A Nanobody Against an Aminotransferase Domain: A Study in Successive Mutations

The target is an aminotransferase class I/classII large domain-containing protein from an Anaerolineae bacterium, and the chain used here may be one domain of it. Enzymes of this family typically use pyridoxal phosphate to move amino groups between molecules.

Target sequence: MEAATTALTADQTWLIDRNDTYRQRRDVVIAALHSLGLDARVPRGSLYVWSPIPAGRSSVEFANQMLEEAQVSLTPGTVFGPSGEGYVRISLTAPIQRIELAMQRLIAFLQTSEGKAI

The binder is a nanobody of 121 residues, which meets its target mainly through three variable loops, CDR1, CDR2 and CDR3. Residues in both proteins are numbered sequentially along the chains shown, not by an antibody scheme.

Starting sequence: QVQLVESGGGLVQAGGSLRLSCAASGYTFSDIIMGWFRQAPGKEREGVAAMLPSTGFALYADSVKGRFTISRDKGKNTVYLQMDSLKPEDTATYYCAALRDSDDDPGSRHWGQGTQVTVSS

In silico complex, binder last:
């Protein structure tokens, strides 16, 4: 009992620290997407955020546009099958500073693009 | 039961400043994403700023970056938007929005009723 309790506490502290790191990265991504009206579900214990894409684009077109115009690399949902159309996947495995920069670039690009999408 | 109440709007001359406040009640504070949106007449609602509670990282619309500052009072359930160097284009109804960490559906975001900001030339 005593050894199992000690080991459990130590492991959970380490896991909580790892989870807090991914929670912080997740929250950057979710805040950015929601500010753009992209209503991504908040993932639980995941290394990825799935986001809808703006209307009128395919997931491949959107991912290519983001890479080319904003230097943000996103995974098109169709990489995971036809049901992934309309979505992109954003990885939370990068350092938080890189995720912050990527999300700032995403916002800057999409706010100009949506204003000119007529 | 989350309630958001915006205040601090008003009429101001171009180049002036305003500070908006959003008081939140009905939740435990630490796990909520809060932000500001605005809607000008005849336009779609757009995100203005968002703040993460744990890191203090802030995101801004490109049109307001460098002029607006979002902040949060750790001891209060309140988020602020300091708006400097205001332009007539900033005229809009400003809304506070919040999403609790316990809510995974974006449709569960909570909205205030809005506060008017009018910037005259």
């Amino acid at each position: 009992m005593e050894a199992a309790t000690t080991a459990l506490t130590a492991d959970q502290t380490w896991l909580i620290d790892r989870n807090d790191t991914y929670r912080q990265r997740r929250d950057v991504v979710i805040a950015a997407l929601h500010s753009l009206g992209l209503d991504a579900r908040v993932p639980r214990g995941s290394l990825y955020v799935w986001s809808p894409i703006p209307a009128g684009r395919s997931s491949v077109e959107f991912a290519n546009q983001m890479l080319e115009e904003a230097q943000v690399s996103l995974t098109p949902g169709t990489v995971f099958g036809p049901s992934g159309e309309g979505y992109v996947r954003i990885s939370l495995t990068a350092p938080i500073q890189r995720i912050e920069l990527a999300m700032q670039r995403l916002i800057a690009f999409l706010q100009t693009s949506e204003g000119k999408a007529i | 039961q989350v309630q958001l109440v915006e205040s601090g709007g008003g009429l101001v001359q171009a180049g002036g400043s305003l500070r908006l406040s959003c008081a939140a009640s009905g939740y435990t504070f630490s796990d909520i994403i809060m932000g500001w949106f605005r809607q000008a007449p005849g336009k779609e609602r757009e995100g203005v700023a968002a703040m993460l509670p744990s890191t203090g990282f802030a995101l801004y619309a490109d049109s307001v970056k460098g002029r607006f500052t979002i902040s949060r009072d750790k001891g209060k359930n309140t988020v602020y938007l300091q708006m400097d160097s205001l332009k007539p284009e900033d005229t809009a109804t400003y809304y506070c929005a919040a999403l609790r960490d316990s809510d995974d559906d974006p449709g569960s975001r909570h909205w205030g009723q809005g506060t008017q900001v009018t910037v005259s030339s």

The site on the target combines helical surface with a loop. One helical stretch runs through Arg23, Gln24, Arg26, Asp27, Val28, Ile30, Ala31 and Ala32 to His34 and Ser35; a second contributes Glu100, Gln104, Ala108 and Gln111. The loop that follows Ser35 carries Asp39, Ala40 and Arg41. The surface is therefore mixed: small nonpolar patches lie among arginines and a few acids.

In the starting design, binder Ile33 (CDR1) and binder Leu52, Phe57 and Leu59 (CDR2) cover the nonpolar patches. In CDR3, binder Asp101 forms salt bridges with target Arg23 and Arg26, and binder Arg109 pairs with target Asp39. Structures and binding effects alike are computed here, not measured at the bench. Each variant is compared with the parent sequence, meaning the best design so far.

1. The first variant carries p.Thr55Met + p.Leu99Ser + p.Ser102Gln, and it is a poorer predicted binder than the parent sequence, which stays in place. In the parent, binder Thr55 (CDR2) rests against target Gln24, while binder Leu99 (CDR3) lightly touches target Ile30, His34 and Val42. Binder Ser102 has no steady partner. The variant's modelled placement is too uncertain for its new contacts to be read. One plausible factor is that serine at 99 offers less nonpolar surface than leucine, but the three mutations cannot be separated.

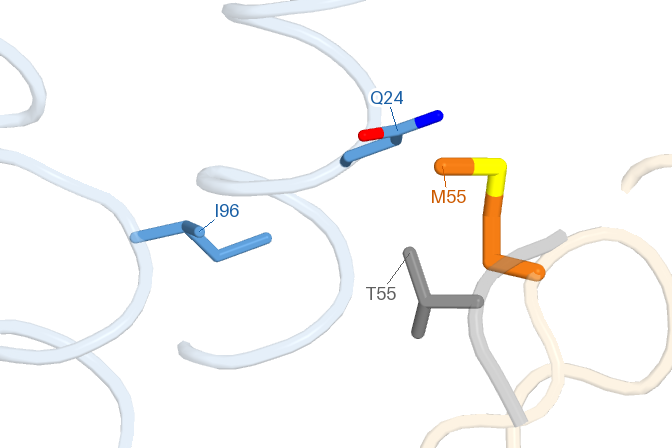
Close-up of p.Thr55Met laid onto the parent's pose, with the old side chain in gray, the new one in orange, and target Gln24 and Ile96 in blue. In every panel, a dashed line is a polar contact in that particular model; the discussion ignores those that don't recur across predictions.

2. With p.Asp104Trp alone, predicted affinity decreases, so the parent sequence is kept. Binder Asp104 sits in CDR3, where it makes only slight contact with target Arg41. The model gives no dependable position for the tryptophan. Replacing a small acid beside an arginine with a large, uncharged ring probably costs some favorable charge, though the parent contact is weak to begin with.

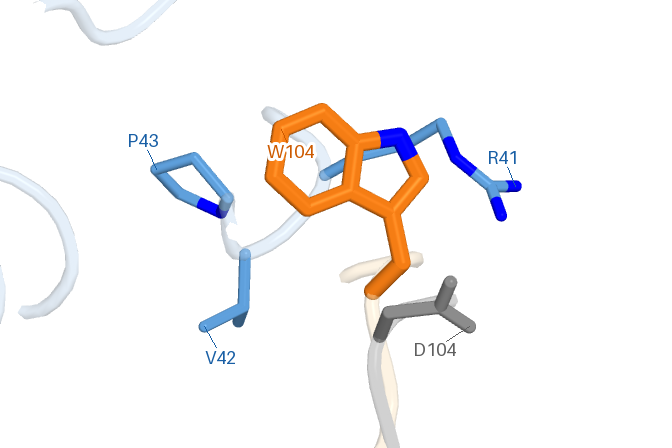
Close-up of p.Asp104Trp laid onto the parent's pose, with target Arg41, Val42 and Pro43.

3. The variant p.Ile33Leu + p.Asp101Ser + p.Asp104Pro is inferior by the score, and the parent sequence is unchanged. Binder Ile33 (CDR1) packs against target Asp27, Ile30 and Ala31. Binder Asp101 bridges target Arg23 and Arg26, although it also lies near the like-charged target Asp27. None of the replacement contacts is modelled with confidence. Serine at 101 likely gives up the charge attraction and, being small and polar, puts little in its place; how much each mutation contributes is unknown.

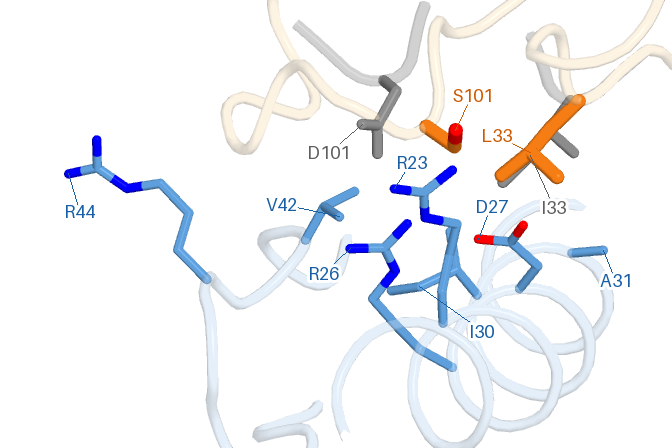
Close-up of p.Ile33Leu and p.Asp101Ser, with target Arg23, Arg26, Asp27, Ile30, Ala31, Val42 and Arg44.

4. Given p.Asp104Glu, the nanobody is expected to be a weaker binder, and the parent sequence carries on. This mutation keeps the negative charge near target Arg41 and lengthens the side chain. Charge alone therefore does not satisfy this CDR3 position. The variant has no reliable modelled pose, and the parent's faint contact with Arg41 does not explain the loss.

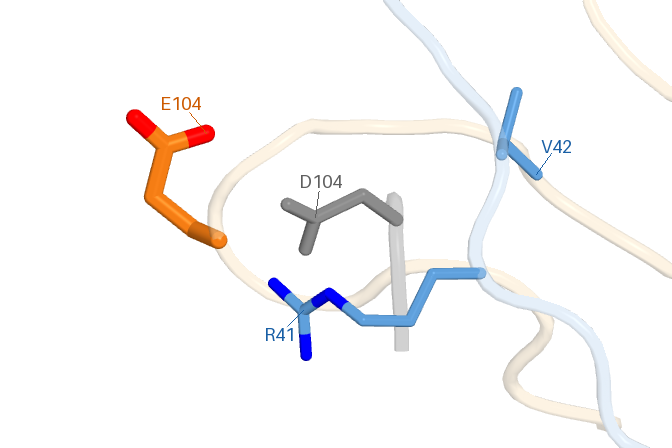
Close-up of p.Asp104Glu laid onto the parent's pose, with target Arg41 and Val42.

5. Combining p.Phe57Lys + p.Asp103Gln + p.Asp104Met yields a poorer predicted binder, so nothing is carried forward. Binder Phe57 (CDR2) covers target Val28, Glu100 and Gln104, while binder Asp103 and Asp104 graze target Arg44 and Arg41 respectively. The variant's own contacts remain unresolved. Lysine could in principle attract Glu100, but it probably covers the nonpolar part of this patch less well than phenylalanine. The two CDR3 mutations may also matter.

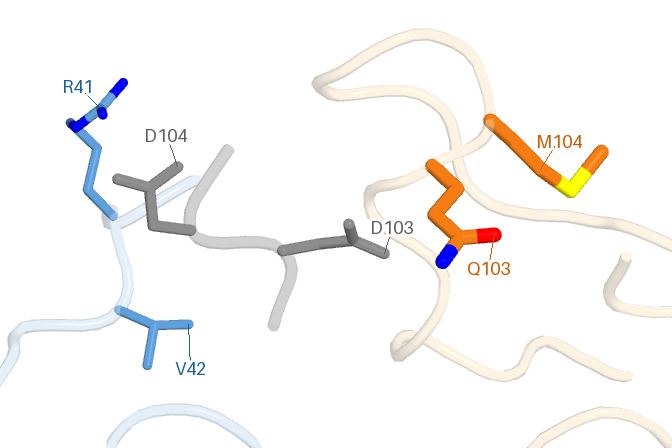
Close-up of p.Asp103Gln and p.Asp104Met laid onto the parent's pose, with target Arg41 and Val42.

6. For p.Ile33Phe + p.Phe57Arg + p.Leu59Ile, predicted affinity decreases relative to the parent sequence, which remains the reference. All three positions pack on the target: Ile33 on Asp27, Ile30 and Ala31; Phe57 on Val28, Glu100 and Gln104; and Leu59 (CDR2) on Ala31, Ala32 and Ile107. The model does not place the new side chains convincingly. Trading aromatic surface for a charged arginine at 57 is a likely cost, but the other two mutations prevent a firm assignment.

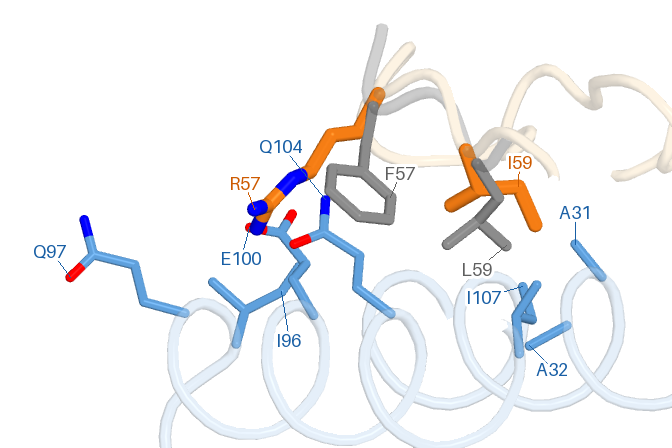
Close-up of p.Phe57Arg and p.Leu59Ile laid onto the parent's pose, with target Ala31, Ala32, Ile96, Gln97, Glu100, Gln104 and Ile107.

7. The single mutation p.Asp101Asn makes the variant inferior by the score, and the parent sequence is retained. Asparagine is close to aspartate in size but neutral. In the parent, binder Asp101 forms salt bridges with target Arg23 and Arg26 while sitting close to target Asp27. The new contacts cannot be trusted, but asparagine probably surrenders the attraction to the arginines without adding nonpolar surface.

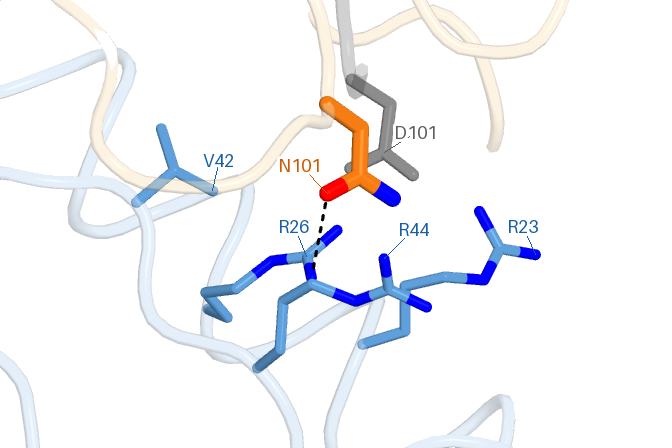
Close-up of p.Asp101Asn, with target Arg23, Arg26, Val42 and Arg44.

8. A variant with p.Asp31Glu + p.Ser54Ile + p.Ser102Arg is expected to be a weaker binder, leaving the parent sequence as it was. Binder Asp31 (CDR1) makes slight contact with target Arg23, and binder Ser54 (CDR2) does the same with target Gln24. Binder Ser102 has no steady contact. The variant lacks a dependable pose. Arginine at 102 may bring unwanted positive charge toward an arginine-rich area, although the effects of the three mutations are not isolated.

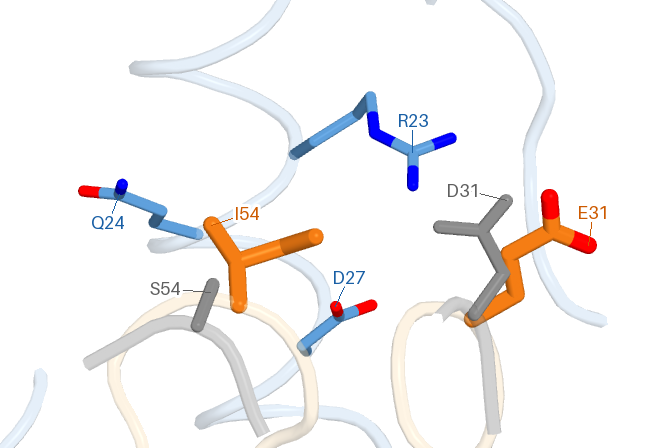
Close-up of p.Asp31Glu and p.Ser54Ile laid onto the parent's pose, with target Arg23, Gln24 and Asp27.

9. Pairing p.Ile33Val + p.Asp101Ser produces a poorer predicted binder, and the parent sequence holds. Valine remains nonpolar but is smaller than isoleucine, which packs on target Asp27, Ile30 and Ala31. Serine removes the charge that pairs with target Arg23 and Arg26. What replaces these contacts is not modelled confidently. Reduced side-chain size at both positions is a reasonable explanation, but the pair was changed together.

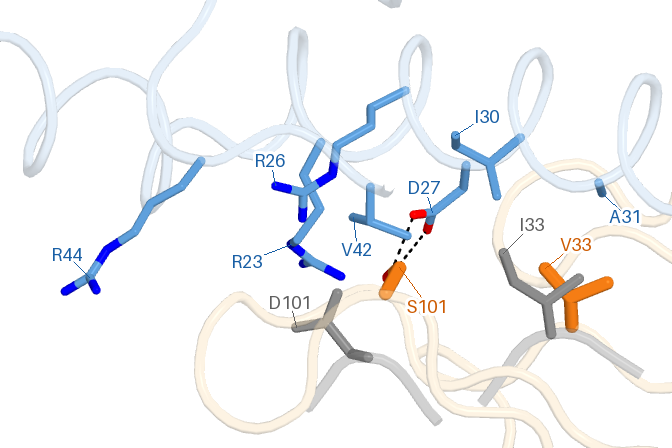
Close-up of p.Ile33Val and p.Asp101Ser, with target Arg23, Arg26, Asp27, Ile30, Ala31, Val42 and Arg44.

10. When p.Ser102Glu + p.Pro106Gly is introduced, predicted affinity decreases; neither mutation is kept. Binder Pro106, in CDR3, packs against target Arg41, whereas Ser102 makes no steady contact. The variant's arrangement at the interface is unclear. Glycine has no side chain with which to replace the proline's contact, which may account for part of the loss.

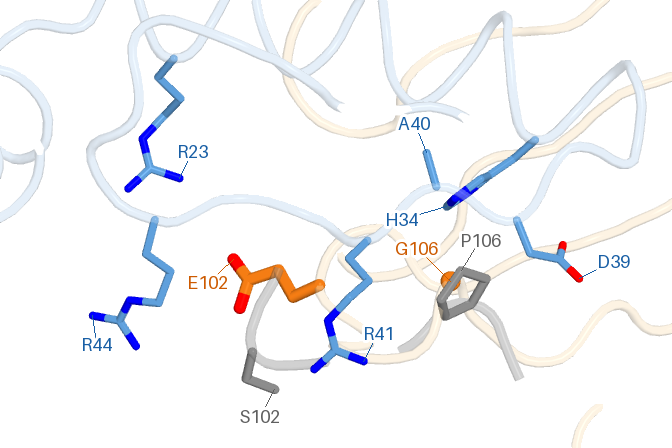
Close-up of p.Ser102Glu and p.Pro106Gly, with target Arg23, His34, Asp39, Ala40, Arg41 and Arg44.

11. The variant p.Leu99Gly + p.Ser102Glu is inferior by the score to the parent sequence, which is not replaced. Binder Leu99 lightly touches target Ile30, His34 and Val42; glycine takes that side chain away. Ser102 starts without a steady partner, and no trustworthy contact can be assigned to the glutamate. The loss of side-chain surface at 99 is a likely contributor, but not an isolated one.

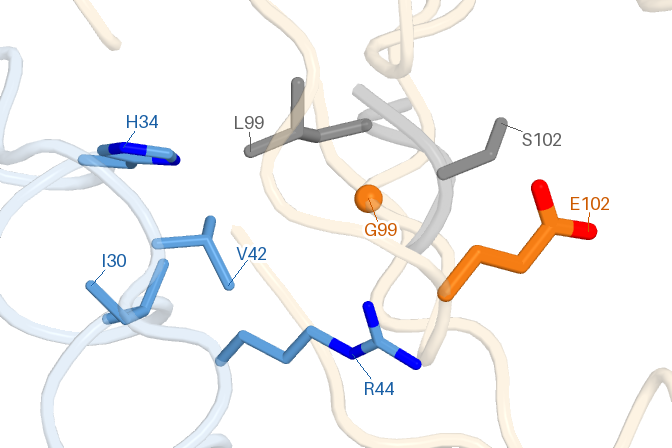
Close-up of p.Leu99Gly and p.Ser102Glu, with target Ile30, His34, Val42 and Arg44.

12. Carrying p.Asp31Ser + p.Ala50Gly + p.Phe57Trp, the nanobody is a poorer predicted binder, and the parent sequence still stands. Binder Asp31 faintly contacts target Arg23, and binder Ala50 (CDR2) faintly contacts target Ala31. Phe57 packs firmly on target Val28, Glu100 and Gln104. Tryptophan retains aromatic character, so polarity cannot explain this change; its larger size may fit the patch less well. The pose is uncertain and the other mutations may contribute.

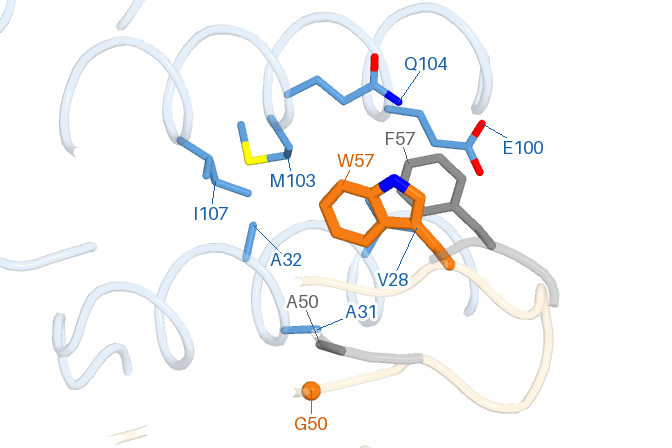
Close-up of p.Ala50Gly and p.Phe57Trp, with target Val28, Ala31, Ala32, Glu100, Met103, Gln104 and Ile107.

13. The combination p.Ala50Met + p.Asp101Leu + p.Gly107Ala is superior by the score and becomes the new parent sequence. Binder Met50 now packs on target His34 and Ser35, where alanine only brushed target Ala31. Binder Leu101 packs on target Asp27, giving up the salt bridges to Arg23 and Arg26. Ala107 (CDR3) gains no steady contact. Elsewhere, Ile33 loses its packing on Asp27, and Phe57 its packing on Gln104. Added nonpolar surface at 50 and 101 may outweigh these losses, but the three mutations share the credit.

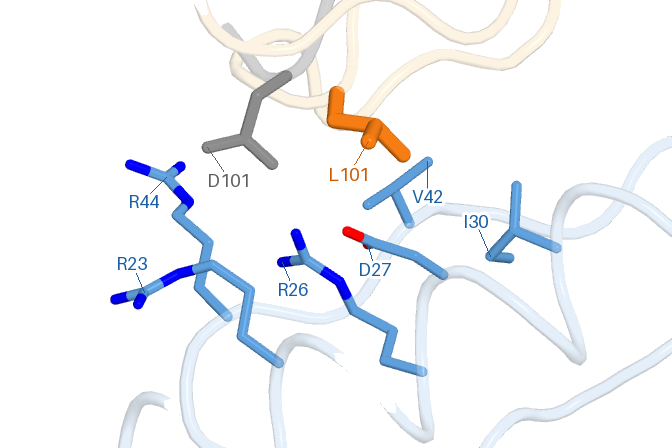
Close-up of p.Asp101Leu, with target Arg23, Arg26, Asp27, Ile30, Val42 and Arg44.

14. Against this new parent sequence, p.Ile33Pro + p.Ser54Gly + p.Phe57Ser is expected to be a far weaker binder and is set aside. Ile33 had been packing on target Ile30 and Ala31, and Phe57 on target Val28 and Glu100; Ser54 only skimmed target Gln24. The variant has no confidently modelled contacts at these positions. Serine in place of phenylalanine probably strips away much of the nonpolar cover, although the size of the drop belongs to all three mutations together.

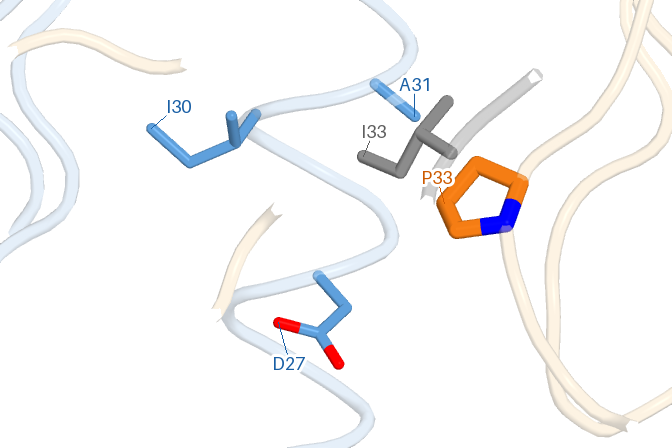
Close-up of p.Ile33Pro, with target Asp27, Ile30 and Ala31.

15. With p.Ser30Asp + p.Arg100Asp, predicted affinity increases, and both mutations enter the parent sequence. Neither binder position, one in CDR1 and the other in CDR3, has a steady target contact before or after the change. The backbone of binder Ser102 gains a hydrogen bond to target Arg44, while Leu59 loses its packing on target Gln104. More negative charge on the binder may suit an arginine-rich surface at a distance, but the direct contacts do not establish this.

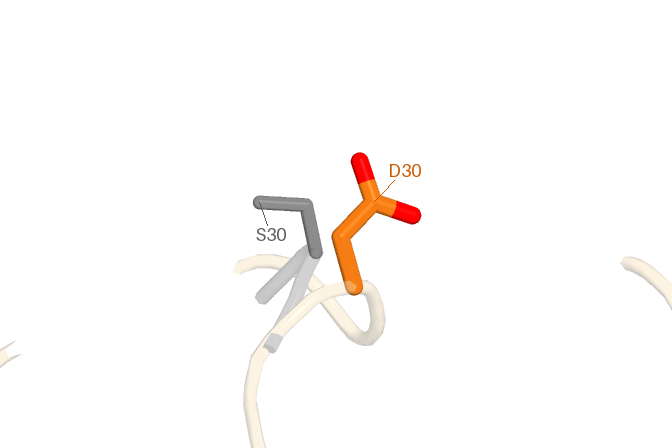
Close-up of p.Ser30Asp, where no target residue is close enough to be drawn.

16. Set against the updated parent sequence, p.Met50Ala + p.Ser102Tyr is a far poorer predicted binder, and neither mutation is retained. The first restores the original alanine. It removes a methionine that packs on target Ser35, while the second alters the residue whose backbone bonds to target Arg44. No replacement contact is modelled reliably. Losing nonpolar surface at 50 is a plausible cause, but tyrosine at 102 could be equally important.

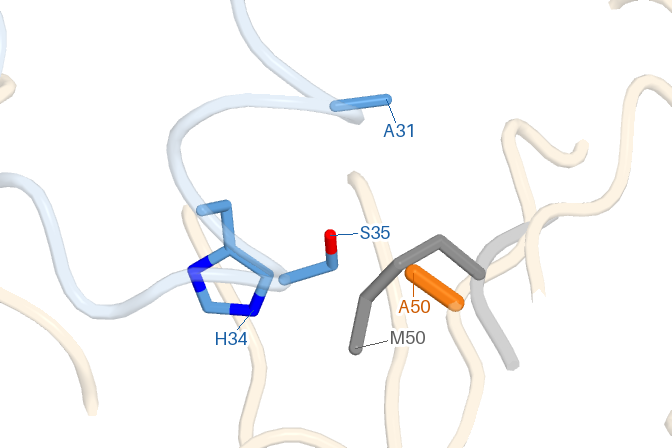
Close-up of p.Met50Ala, with target Ala31, His34 and Ser35.

17. The single mutation p.Leu99Lys is superior by the score by a large margin, and the variant becomes the parent sequence. Binder Leu99 already packs on target His34, and Lys99 keeps that contact. Nearby, binder Pro106 gains packing on target Ala40. Lysine's long carbon chain may preserve the packing while its charged end tolerates water, yet these modest changes do not explain so large a predicted gain.

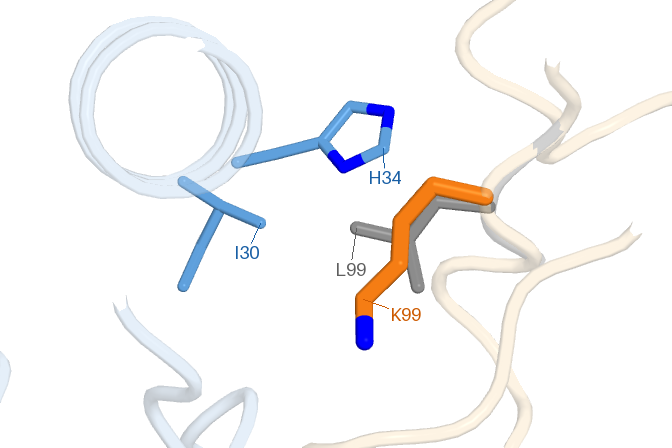
Close-up of p.Leu99Lys, with target Ile30 and His34.

18. The variant p.Phe57Lys + p.Leu59Pro is a poorer predicted binder than the parent sequence, which is left unaltered. Lys57 barely reaches target Glu100, where phenylalanine packed on both Val28 and Glu100. Pro59 has no steady contact, whereas leucine packed on Ala31, Ala32 and Ile107. Binder Gly47 and Asp62 lose their backbone hydrogen bonds to target Gln111, and Asp62 its packing on Ala108. Met50 gains packing on His34, and Ser54 on Arg23 and Gln24. Those gains apparently do not repay the lost nonpolar cover.

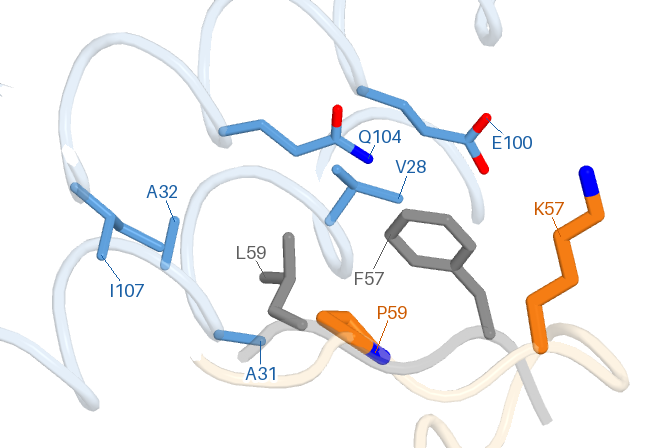
Close-up of p.Phe57Lys and p.Leu59Pro, with target Val28, Ala31, Ala32, Glu100, Gln104 and Ile107.

The best design is therefore the variant that added p.Leu99Lys. Relative to the start it carries p.Ser30Asp + p.Ala50Met + p.Leu99Lys + p.Arg100Asp + p.Asp101Leu + p.Gly107Ala, and it is expected to be a far stronger binder.

Final sequence: QVQLVESGGGLVQAGGSLRLSCAASGYTFDDIIMGWFRQAPGKEREGVAMMLPSTGFALYADSVKGRFTISRDKGKNTVYLQMDSLKPEDTATYYCAAKDLSDDDPASRHWGQGTQVTVSS

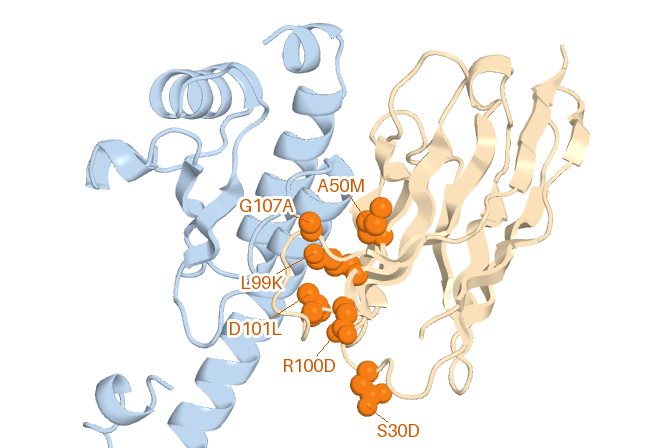
The whole final complex, with the target in pale blue, the binder in pale orange, and the side chains that differ from the start as orange spheres.

What this target wants, as far as the predictions show, is nonpolar cover over its helices, combined with CDR3 contacts along the neighboring loop. Binder Ile33, Leu52, Phe57 and Leu59 supply much of that cover. The predictions favor keeping isoleucine at 33, since leucine, valine, phenylalanine and proline all appear in weaker variants, though always beside other mutations. They likewise favor phenylalanine at 57 over lysine, arginine, serine or tryptophan, and leucine at 59 over isoleucine or proline, with the same reservation.

At 50, methionine is favored over alanine or glycine, but no variant isolates it. Position 101 is subtler: asparagine alone is worse than the original aspartate, and serine appears only in weaker combinations, while leucine belongs to a stronger one. A sizeable nonpolar side chain may thus be an alternative to the charged one. At 99, a long side chain that can rest on target His34 seems useful, and lysine has the clearest support because it was tested alone.

Around the target's loop, the final model retains Arg109 of the binder, which pairs with target Asp39, and Pro106, which packs on Asp39, Ala40 and Arg41. Aspartate at 104 is best left alone: tryptophan and glutamate each weaken the prediction by themselves. Serine at 102 also merits caution, since every variant that replaces it scores worse, always in company. Finally, aspartates at 30 and 100 are favored as a pair, for reasons the contacts leave open.